# Nanobody mutations at the interface with ferrous iron transport protein A

The target is ferrous iron transport protein A from Bacillota.

Target sequence: MTLDLIKRGQCFKINRIDNETVRSQAIRFGIAEGEWLTCEEVVPAGPIVIRKNRQQIAMGRQLAKEISISLN

Starting nanobody, numbered sequentially along the chain: QVQLQESGGGLVQAGGSLRLSCAGSGRTDSIYFMAWFRQAPGKEREFVSSIIWGTGNTVYRDSVKGRFTIARDNAANAVYLQMNSLKPEDTAVYYCAAYLRNEIGFYWGQGTQVTVSS

Computed backbone of the complex, before any changes:
Amino acid sequence: MTLDLIKRGQCFKINRIDNETVRSQAIRFGIAEGEWLTCEEVVPAGPIVIRKNRQQIAMGRQLAKEISISLN
Amino acid sequence: QVQLQESGGGLVQAGGSLRLSCAGSGRTDSIYFMAWFRQAPGKEREFVSSIIWGTGNTVYRDSVKGRFTIARDNAANAVYLQMNSLKPEDTAVYYCAAYLRNEIGFYWGQGTQVTVSS
């Protein structure tokens, strides 16, 4: 599934990011293949707020559609 | 490209009120979404409230619904958080965060301390 379908409170693993531009942006925040993260909030009509360790990261739905994930 | 400065924190008795402000500078016309987070001593930083710039739609953490109100100041490039009926468990450093459309990540303010005494 893709990250744009995530629900609040779900833990997920990054499977694949095929788009090179998206991958380059994401890796700066530790969003890379094989990493585990948690969805903190899904803002209606807004960004997804995810957490890695102690860091909160916002991401738009368009970018999230390009990130393949697995649920825990 | 965006700088955020919080203000309005302080010491207040339980049941009291405070209003936090977050003023933005830089590429503020690209802001799509602003949020408040808080971090209590020994705890992880947590989401409190948010507002979508264009629509005015708001989200609140369950524990603050009905007590806190987030709003945009139309006359200034700012957002504020009205905090009513404050409880000791609201004690934390409050952080303002901005999300710019088509980016990843947040721009963060420095934080403002709120202390609620019993």
């Amino acid at each position: 599934m893709t990250l744009d379908l995530i629900k609040r409170g779900q833990c997920f693993k990054i499977n694949r990011i095929d788009n090179e531009t998206v991958r380059s942006q994401a890796i700066r925040f530790g969003i890379a293949e094989g990493e585990w993260l948690t969805c903190e909030e899904v803002v209606p009509a807004g960004p997804i707020v995810i957490r890695k360790n102690r860091q909160q990261i916002a991401m738009g739905r368009q970018l999230a559609k390009e990130i393949s994930i697995s649920l825990n | 490209q965006v700088q955020l400065q919080e203000s309005g924190g302080g010491l207040v008795q339980a049941g009291g009120s405070l209003r936090l402000s977050c003023a933005g500078s830089g590429r503020t016309d690209s802001i799509y979404f602003m949020a408040w987070f808080r971090q209590a001593p020994g705890k992880e930083r947590e989401f409190v409230s948010s507002i979508i710039w264009g629509t005015g739609n708001t989200v609140y953490r369950d524990s603050v619904k009905g007590r806190f109100t987030i709003a945009r100041d139309n006359a200034a490039n700012a957002v504020y958080l009205q905090m009513n009926s404050l409880k000791p468990e609201d004690t934390a450093v409050y952080y303002c965060a901005a999300y710019l459309r088509n980016e990843i990540g947040f721009y963060w303010g420095q934080g403002t301390q709120v202390t609620v005494s019993s």

All structures and binding effects are predictions from computer-generated interfaces, not measurements.

## CDR3 at the target's strand

The first design combines p.Gly105Pro and p.Phe106Leu in the binder's CDR3. Gly105 hydrogen-bonds backbone to backbone with target Ala58, and Phe106 rests on target Val49, Gln56, Ile57 and Ala58. The variant is predicted to bind less strongly than the starting design, which remains the incumbent. Pro105 meets target Phe29 but lacks the backbone bond, and Leu106 keeps only Gln56 and Ala58. Proline's missing amide hydrogen and leucine's smaller surface could both contribute.

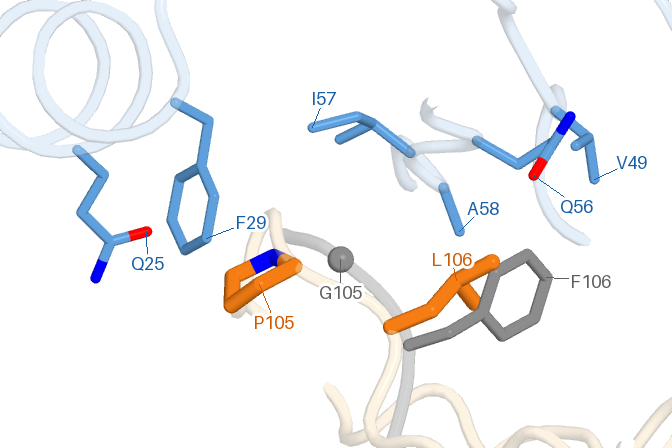
Mutations p.Gly105Pro and p.Phe106Leu near target Phe29, Val49, Gln56 and Ala58, with old side chains gray, new ones orange and target residues blue. These views use one predicted model apiece and draw its polar contacts as dashes; the text follows the consensus of the predictions, so the two can differ.

The next design pairs p.Gly105Ser with p.Tyr32Pro in CDR1, where Tyr32 hydrogen-bonds to the backbone of target Ala45 and lies against Gly46 and Pro47. The computed consequence for complex formation is a loss. Pro32 makes no lasting contact, while Ser105 trades the Ala58 bond for contact with target Phe29. Either lost hydrogen bond could be responsible.

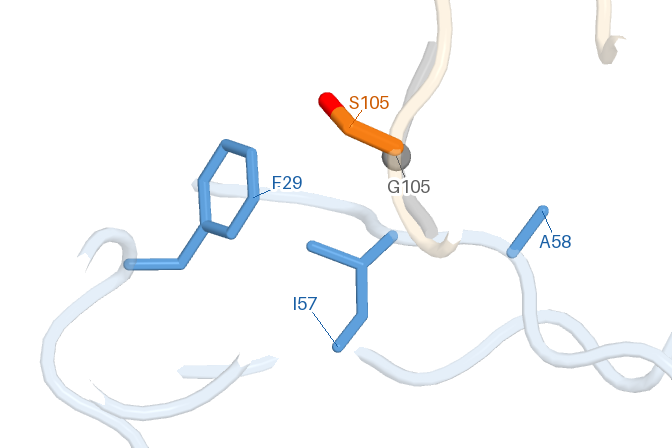
Mutation p.Gly105Ser beside target Phe29, Ile57 and Ala58.

## CDR1, CDR2 and position 105

Mutations p.Phe33Tyr and p.Ile52Leu alter CDR1 and CDR2, where Phe33 touches target Val43 and Pro47, and Ile52 touches Val43 and Ala45. Per the model, the pair probably boosts affinity, and this design becomes the incumbent. Both positions keep their partners, with Tyr33 also reaching target Val49 and Leu52 reaching Gly46. Fuller coverage of this nonpolar patch may explain the gain, though neither mutation is isolated.

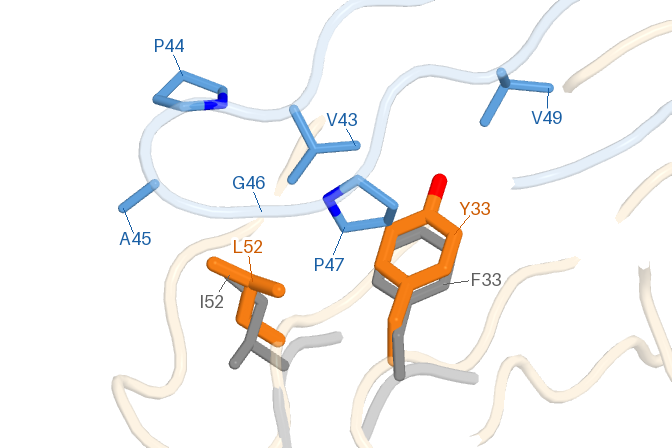
Mutations p.Phe33Tyr and p.Ile52Leu against target Val43, Ala45, Gly46, Pro47 and Val49.

In CDR1, p.Ser30Gly removes a side chain with no steady target contact. Given this mutation, the binder is expected to bind about as well as before, and the incumbent stays. Gly30 also stays clear of the target, so there is apparently little to gain or lose.

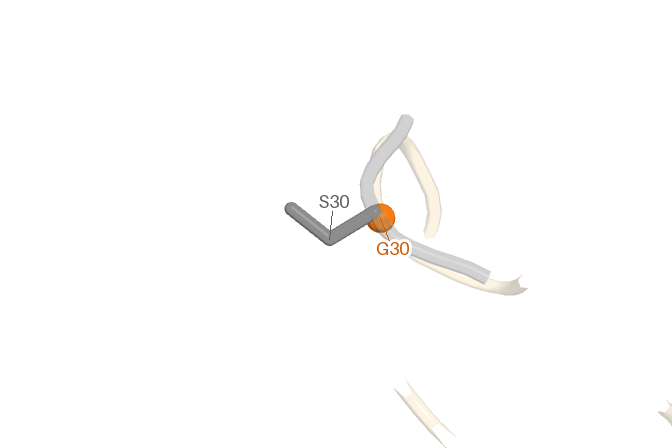
Mutation p.Ser30Gly, with no target residue near enough to draw.

Mutation p.Gly105His puts a ring on the residue whose backbone pairs with target Ala58. Of the incumbent and this variant, the better predicted binder is the incumbent, by a wide margin. The variant has no reliably modelled binding position. A side chain here plausibly crowds the close approach that backbone pairing requires.

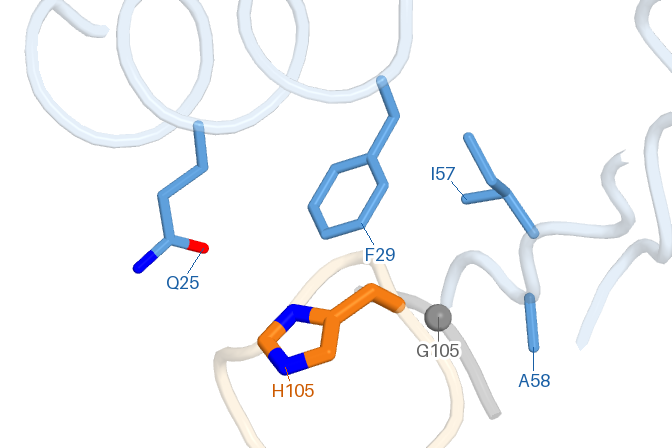
Mutation p.Gly105His near target Gln25, Phe29, Ile57 and Ala58.

The following design combines p.Leu52Ser, at the contact with target Val43, Ala45 and Gly46, and p.Gly105Arg, at the Ala58 bond. The pair is predicted to be strongly affinity-reducing and is dropped. The complex cannot be modelled with confidence. Bulk at position 105 may suffice, as with histidine, although serine also offers less nonpolar surface than leucine.

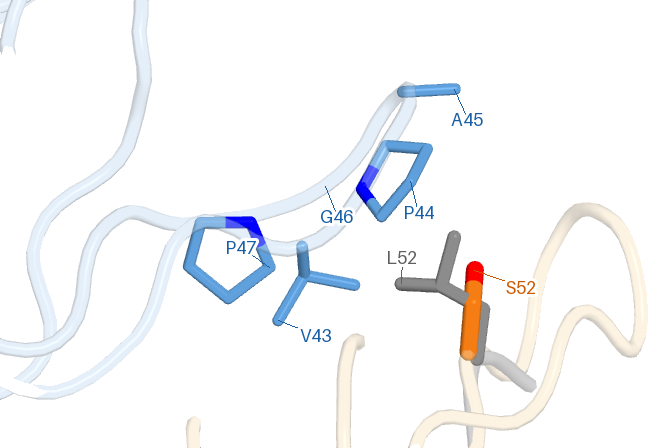
Mutation p.Leu52Ser near target Val43, Ala45 and Gly46, with the variant laid onto the earlier design's pose.

Mutation p.Trp53Leu replaces a large CDR2 aromatic that has no persistent target contact. The variant is computed to bind more strongly than the incumbent and takes its place. Leu53 makes no stable contact either, so the contacts do not explain the gain. An indirect effect on loop shape is possible.

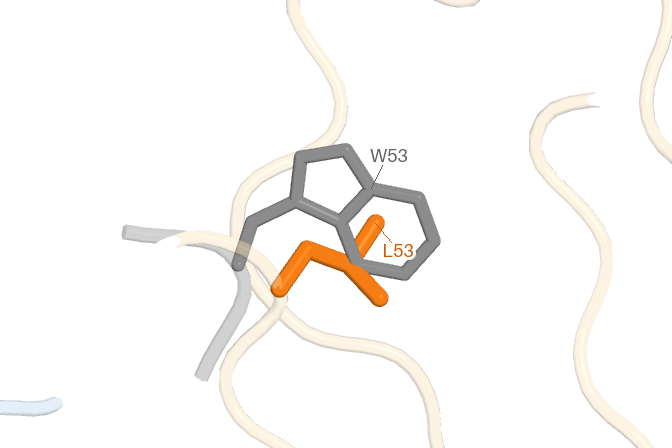
Mutation p.Trp53Leu, with no target residue within drawing range.

Mutation p.Tyr33Ala removes the ring that covers target Val43, Pro47 and Val49. The prediction for complex formation is essentially no difference, and Tyr33 is retained. Ala33 touches only Pro47, but binder Phe37 picks up target Val49, Leu52 touches Ala45, and binder Asn57 hydrogen-bonds to the backbone of target Pro44. These adjustments may compensate for the missing ring.

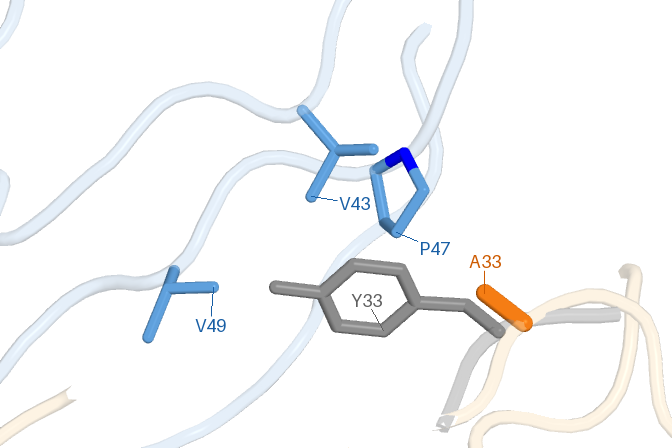
Mutation p.Tyr33Ala facing target Val43, Pro47 and Val49.

## The central patch and the CDR3 flank

Mutations p.Ser50Arg and p.Phe106Ala come together. Ser50, in CDR2, grazes target Val43, while Phe106 spans Val49 and Gln56 through Ala58. According to the model, the pair probably lowers affinity sharply, so it is discarded. No dependable pose emerges. A long, charged arginine may fit poorly beside valine, and alanine cannot replace the ring's packing, but their effects are not separable.

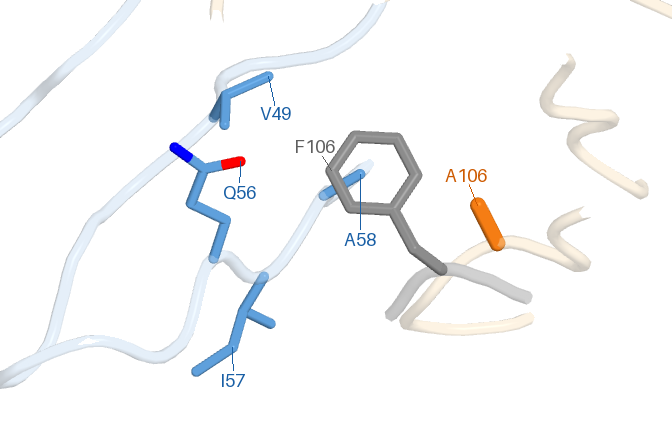
Mutation p.Phe106Ala over target Val49, Gln56, Ile57 and Ala58.

The next design joins p.Tyr33Phe, at the contact with target Val43, Pro47 and Val49, to p.Glu103Val in CDR3, where Glu103 lightly brushes target Ala58, Met59 and Gly60. With both, the binder is expected to bind worse, and the incumbent stands. Phe33 loses Val49, which binder Phe37 picks up, and Val103 skims target Gln25, Ala58 and Leu63. Because position 33 tolerates alanine, suspicion falls on replacing the charged glutamate, though that mutation is not tested alone.

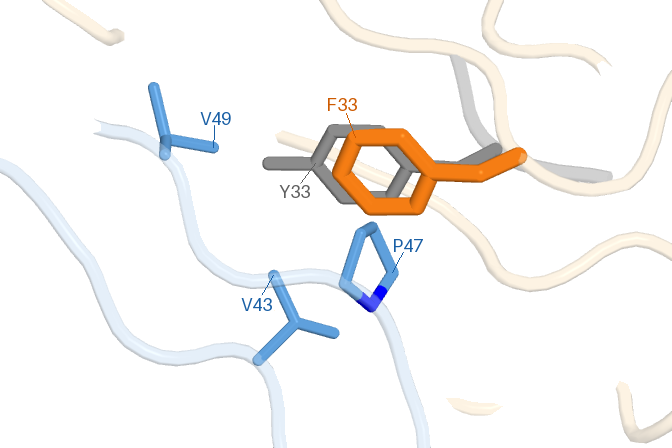
Mutation p.Tyr33Phe beside target Val43, Pro47 and Val49.

Mutation p.Gly105Lys places a flexible, charged chain at the backbone link to target Ala58. Between the two designs, the incumbent is by far the better predicted binder. The variant yields no trustworthy complex, suggesting that flexibility does not make up for added bulk.

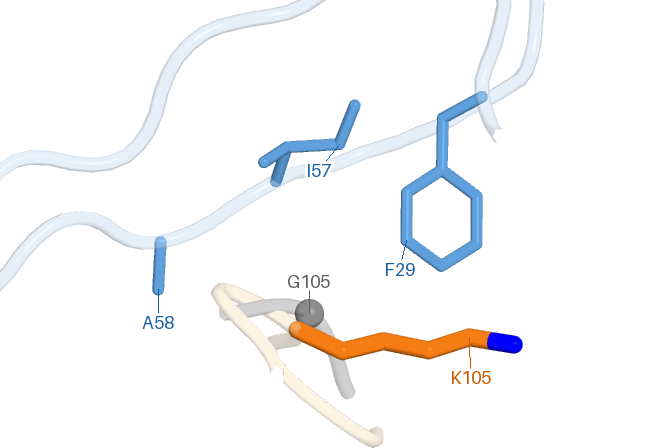
Mutation p.Gly105Lys near target Phe29, Ile57 and Ala58.

Mutations p.Asp29Ser and p.Tyr99His affect CDR1 and CDR3. Asp29 has no regular target partner, whereas Tyr99 lies against target Pro47, Ala58 and Met59 and hydrogen-bonds to the Gly60 backbone. The pair is computed to be affinity-enhancing and gives the new incumbent. Ser29 remains out of contact, and His99 keeps the packing without the hydrogen bond. Binder Tyr32 also lets go of target Ala45 and Gly46. These losses do not explain the gain, which could come from the smaller ring or the removed charge.

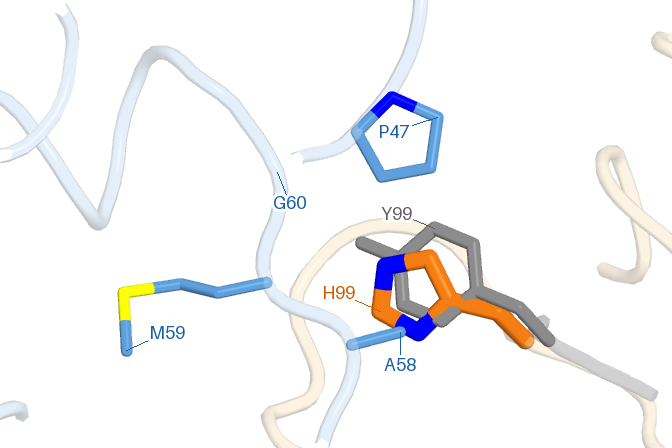
Mutation p.Tyr99His among target Pro47, Ala58, Met59 and Gly60.

The subsequent design carries p.Asn57Ile in CDR2 and p.Asn102Asp in CDR3. Asn57 has no steady contact in the incumbent, and Asn102 only just reaches target Gln25 and Leu63. The variant is predicted to bind about as strongly as the incumbent and is not adopted. Ile57 meets target Pro44, binder Val59 gains target Val43, and Asp102 keeps the same glancing contacts. Both mutated sites may be too peripheral to matter much.

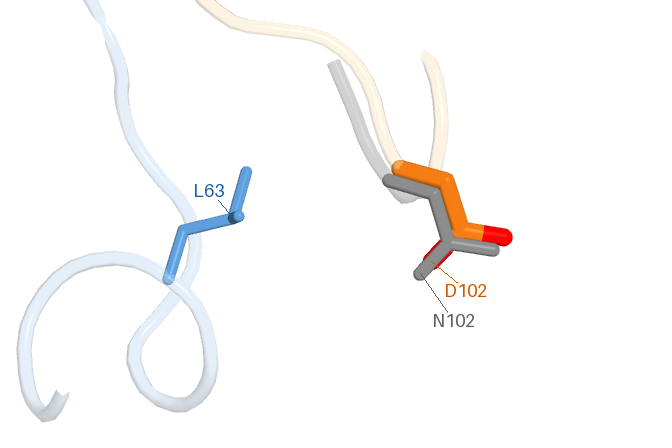
Mutation p.Asn102Asp near target Leu63.

Mutation p.Gly105Leu introduces a nonpolar side chain at the bond to target Ala58. The modelled result for complex formation is a large loss, and glycine stays. Leu105 contacts target Phe29, which binder Ile104 loses, and hydrogen bonding to the Ala58 backbone shifts to binder Ile104 and His99. His99 also leaves target Pro47. The side chain appears to push CDR3 out of register, so even a hydrophobic match with Phe29 does not pay.

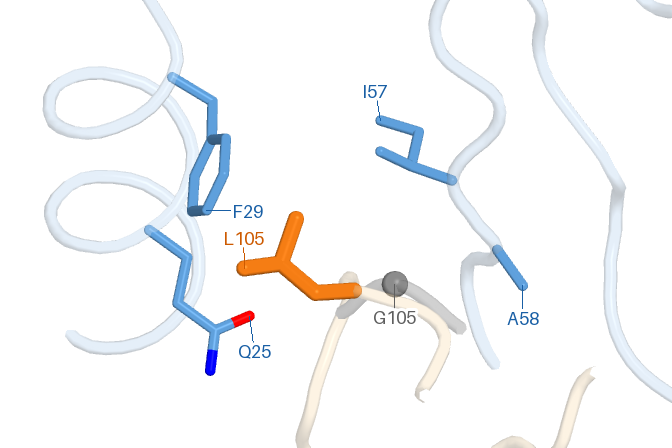
Mutation p.Gly105Leu near target Gln25, Phe29, Ile57 and Ala58.

## Around target Val43 and Pro47

Mutation p.Tyr33Ala is now applied to the His99 incumbent, whose Tyr33 still covers target Val43, Pro47 and Val49. Per the model, it probably leaves affinity about the same, and it is not kept. Ala33 holds only Pro47, while binder Phe37 reaches target Val49 and Tyr32 regains Ala45 and Gly46. Neighbouring aromatics again seem to compensate.

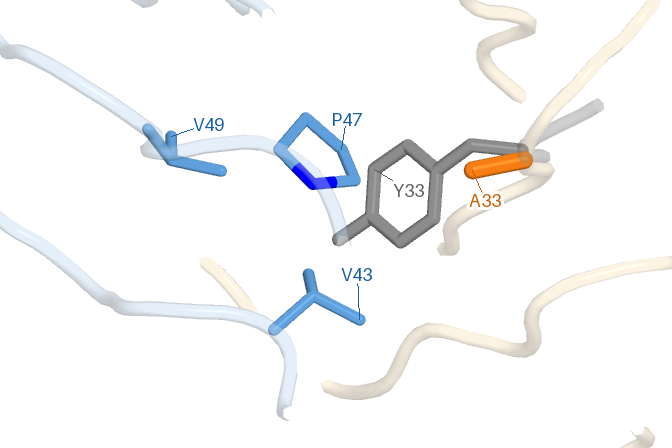
Mutation p.Tyr33Ala alongside target Val43, Pro47 and Val49.

Mutation p.Ser50Ala removes the hydroxyl from a residue in marginal contact with target Val43. So changed, the binder is expected to bind far worse, and Ser50 is retained. Ala50 has no steady contact. Binder Arg45 loses its packing against target Gln56 and His99 loses Pro47, although Tyr32 regains its Ala45 bond. The faint Val43 contact hardly explains so large an effect, and the hydroxyl may instead support the binder's own structure.

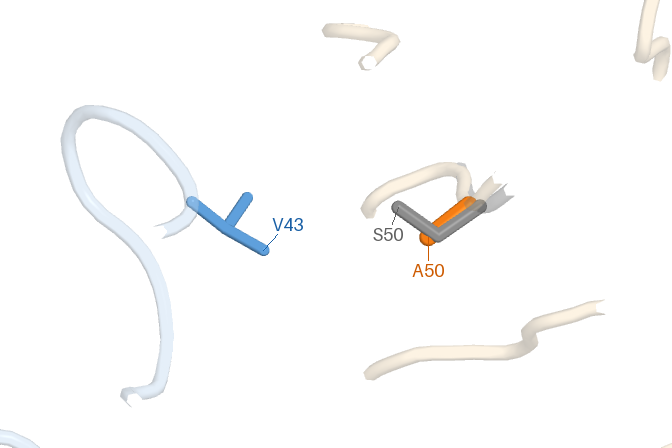
Mutation p.Ser50Ala next to target Val43.

Another design combines p.Tyr33Ala, at the contact with target Val43, Pro47 and Val49, with p.Asn57Ile, at a position without a steady partner. Neither it nor the incumbent is clearly the better predicted binder, so the incumbent remains. Ala33 keeps Pro47, Ile57 touches target Pro44, and binder Tyr32 and Phe37 add the same contacts as with p.Tyr33Ala alone. The Pro44 contact again appears to bring no net benefit.

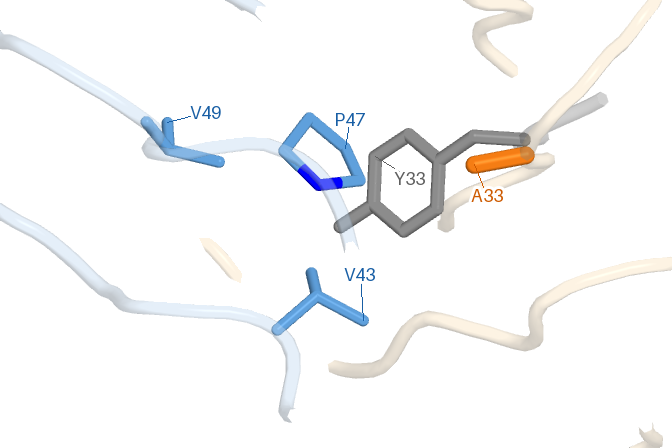
Mutation p.Tyr33Ala opposite target Val43, Pro47 and Val49.

Mutation p.Leu52Phe enlarges the side chain that sits on target Val43 and Gly46. It is predicted to be affinity-reducing and is set aside. Phe52 adds target Ala45 and Pro47, but binder Tyr32 loses Pro47 and Arg45 loses its packing against target Gln56. The ring may displace useful contacts as it makes its own.

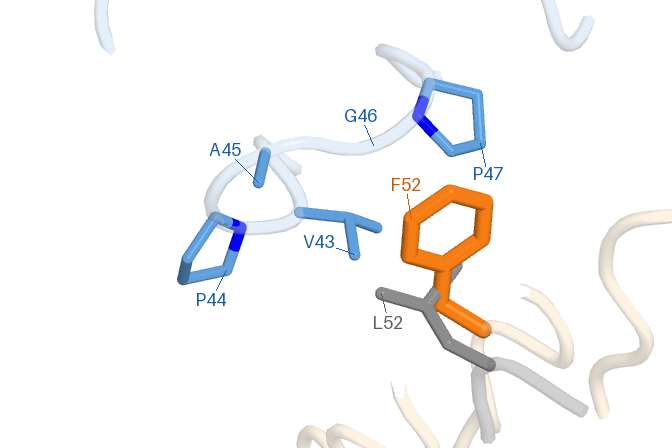
Mutation p.Leu52Phe against target Val43, Ala45, Gly46 and Pro47.

## The complete interface

The best design overall carries p.Asp29Ser, p.Phe33Tyr, p.Ile52Leu, p.Trp53Leu and p.Tyr99His. It is predicted to bind far better than the starting nanobody, through a confidently modelled interface.

Final sequence: QVQLQESGGGLVQAGGSLRLSCAGSGRTSSIYYMAWFRQAPGKEREFVSSILLGTGNTVYRDSVKGRFTIARDNAANAVYLQMNSLKPEDTAVYYCAAHLRNEIGFYWGQGTQVTVSS

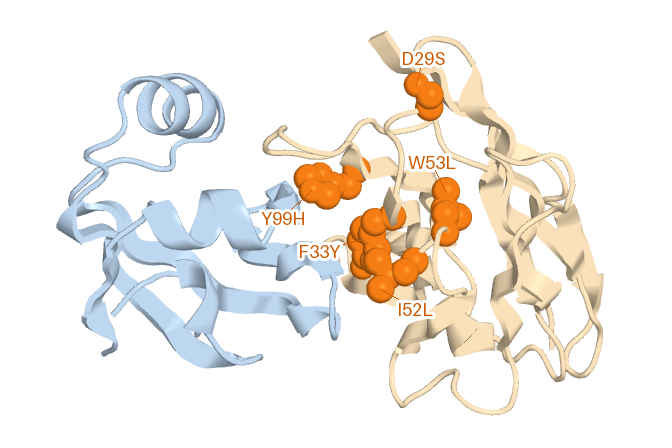
The whole final complex, with the target pale blue, the binder pale orange and side chains that differ from the start as orange spheres.

The predictions favor a CDR3 that lies close against the target strand at Ala58. Binder position 105 needs glycine, since every design with a side chain there fares worse. Beside it, hydrophobic Ile104 contacts the target's helical Gln25, Ala26, Phe29 and Leu63, and aromatic Phe106 covers Val49 and Gln56 through Ala58. Ile104 is never varied, and Phe106 only in pairs. Histidine at 99 suits target Pro47, Ala58 and Met59, although it arrives together with Ser29.

Toward target Val43, the predictions favor leucine over phenylalanine at binder position 52 and serine at 50, while position 33 accepts tyrosine or alanine. Leucine is preferred to tryptophan at 53 despite making no steady contact. The unvaried framework supplies a salt bridge from Glu44 to target Arg51, hydrogen bonds from Arg45 to Gln56, and packing of Phe47 against Glu40 and Glu41.

The predictions argue against any side chain at 105, loss of the Ser50 hydroxyl, and added bulk at 52 that makes new contacts at the expense of existing ones.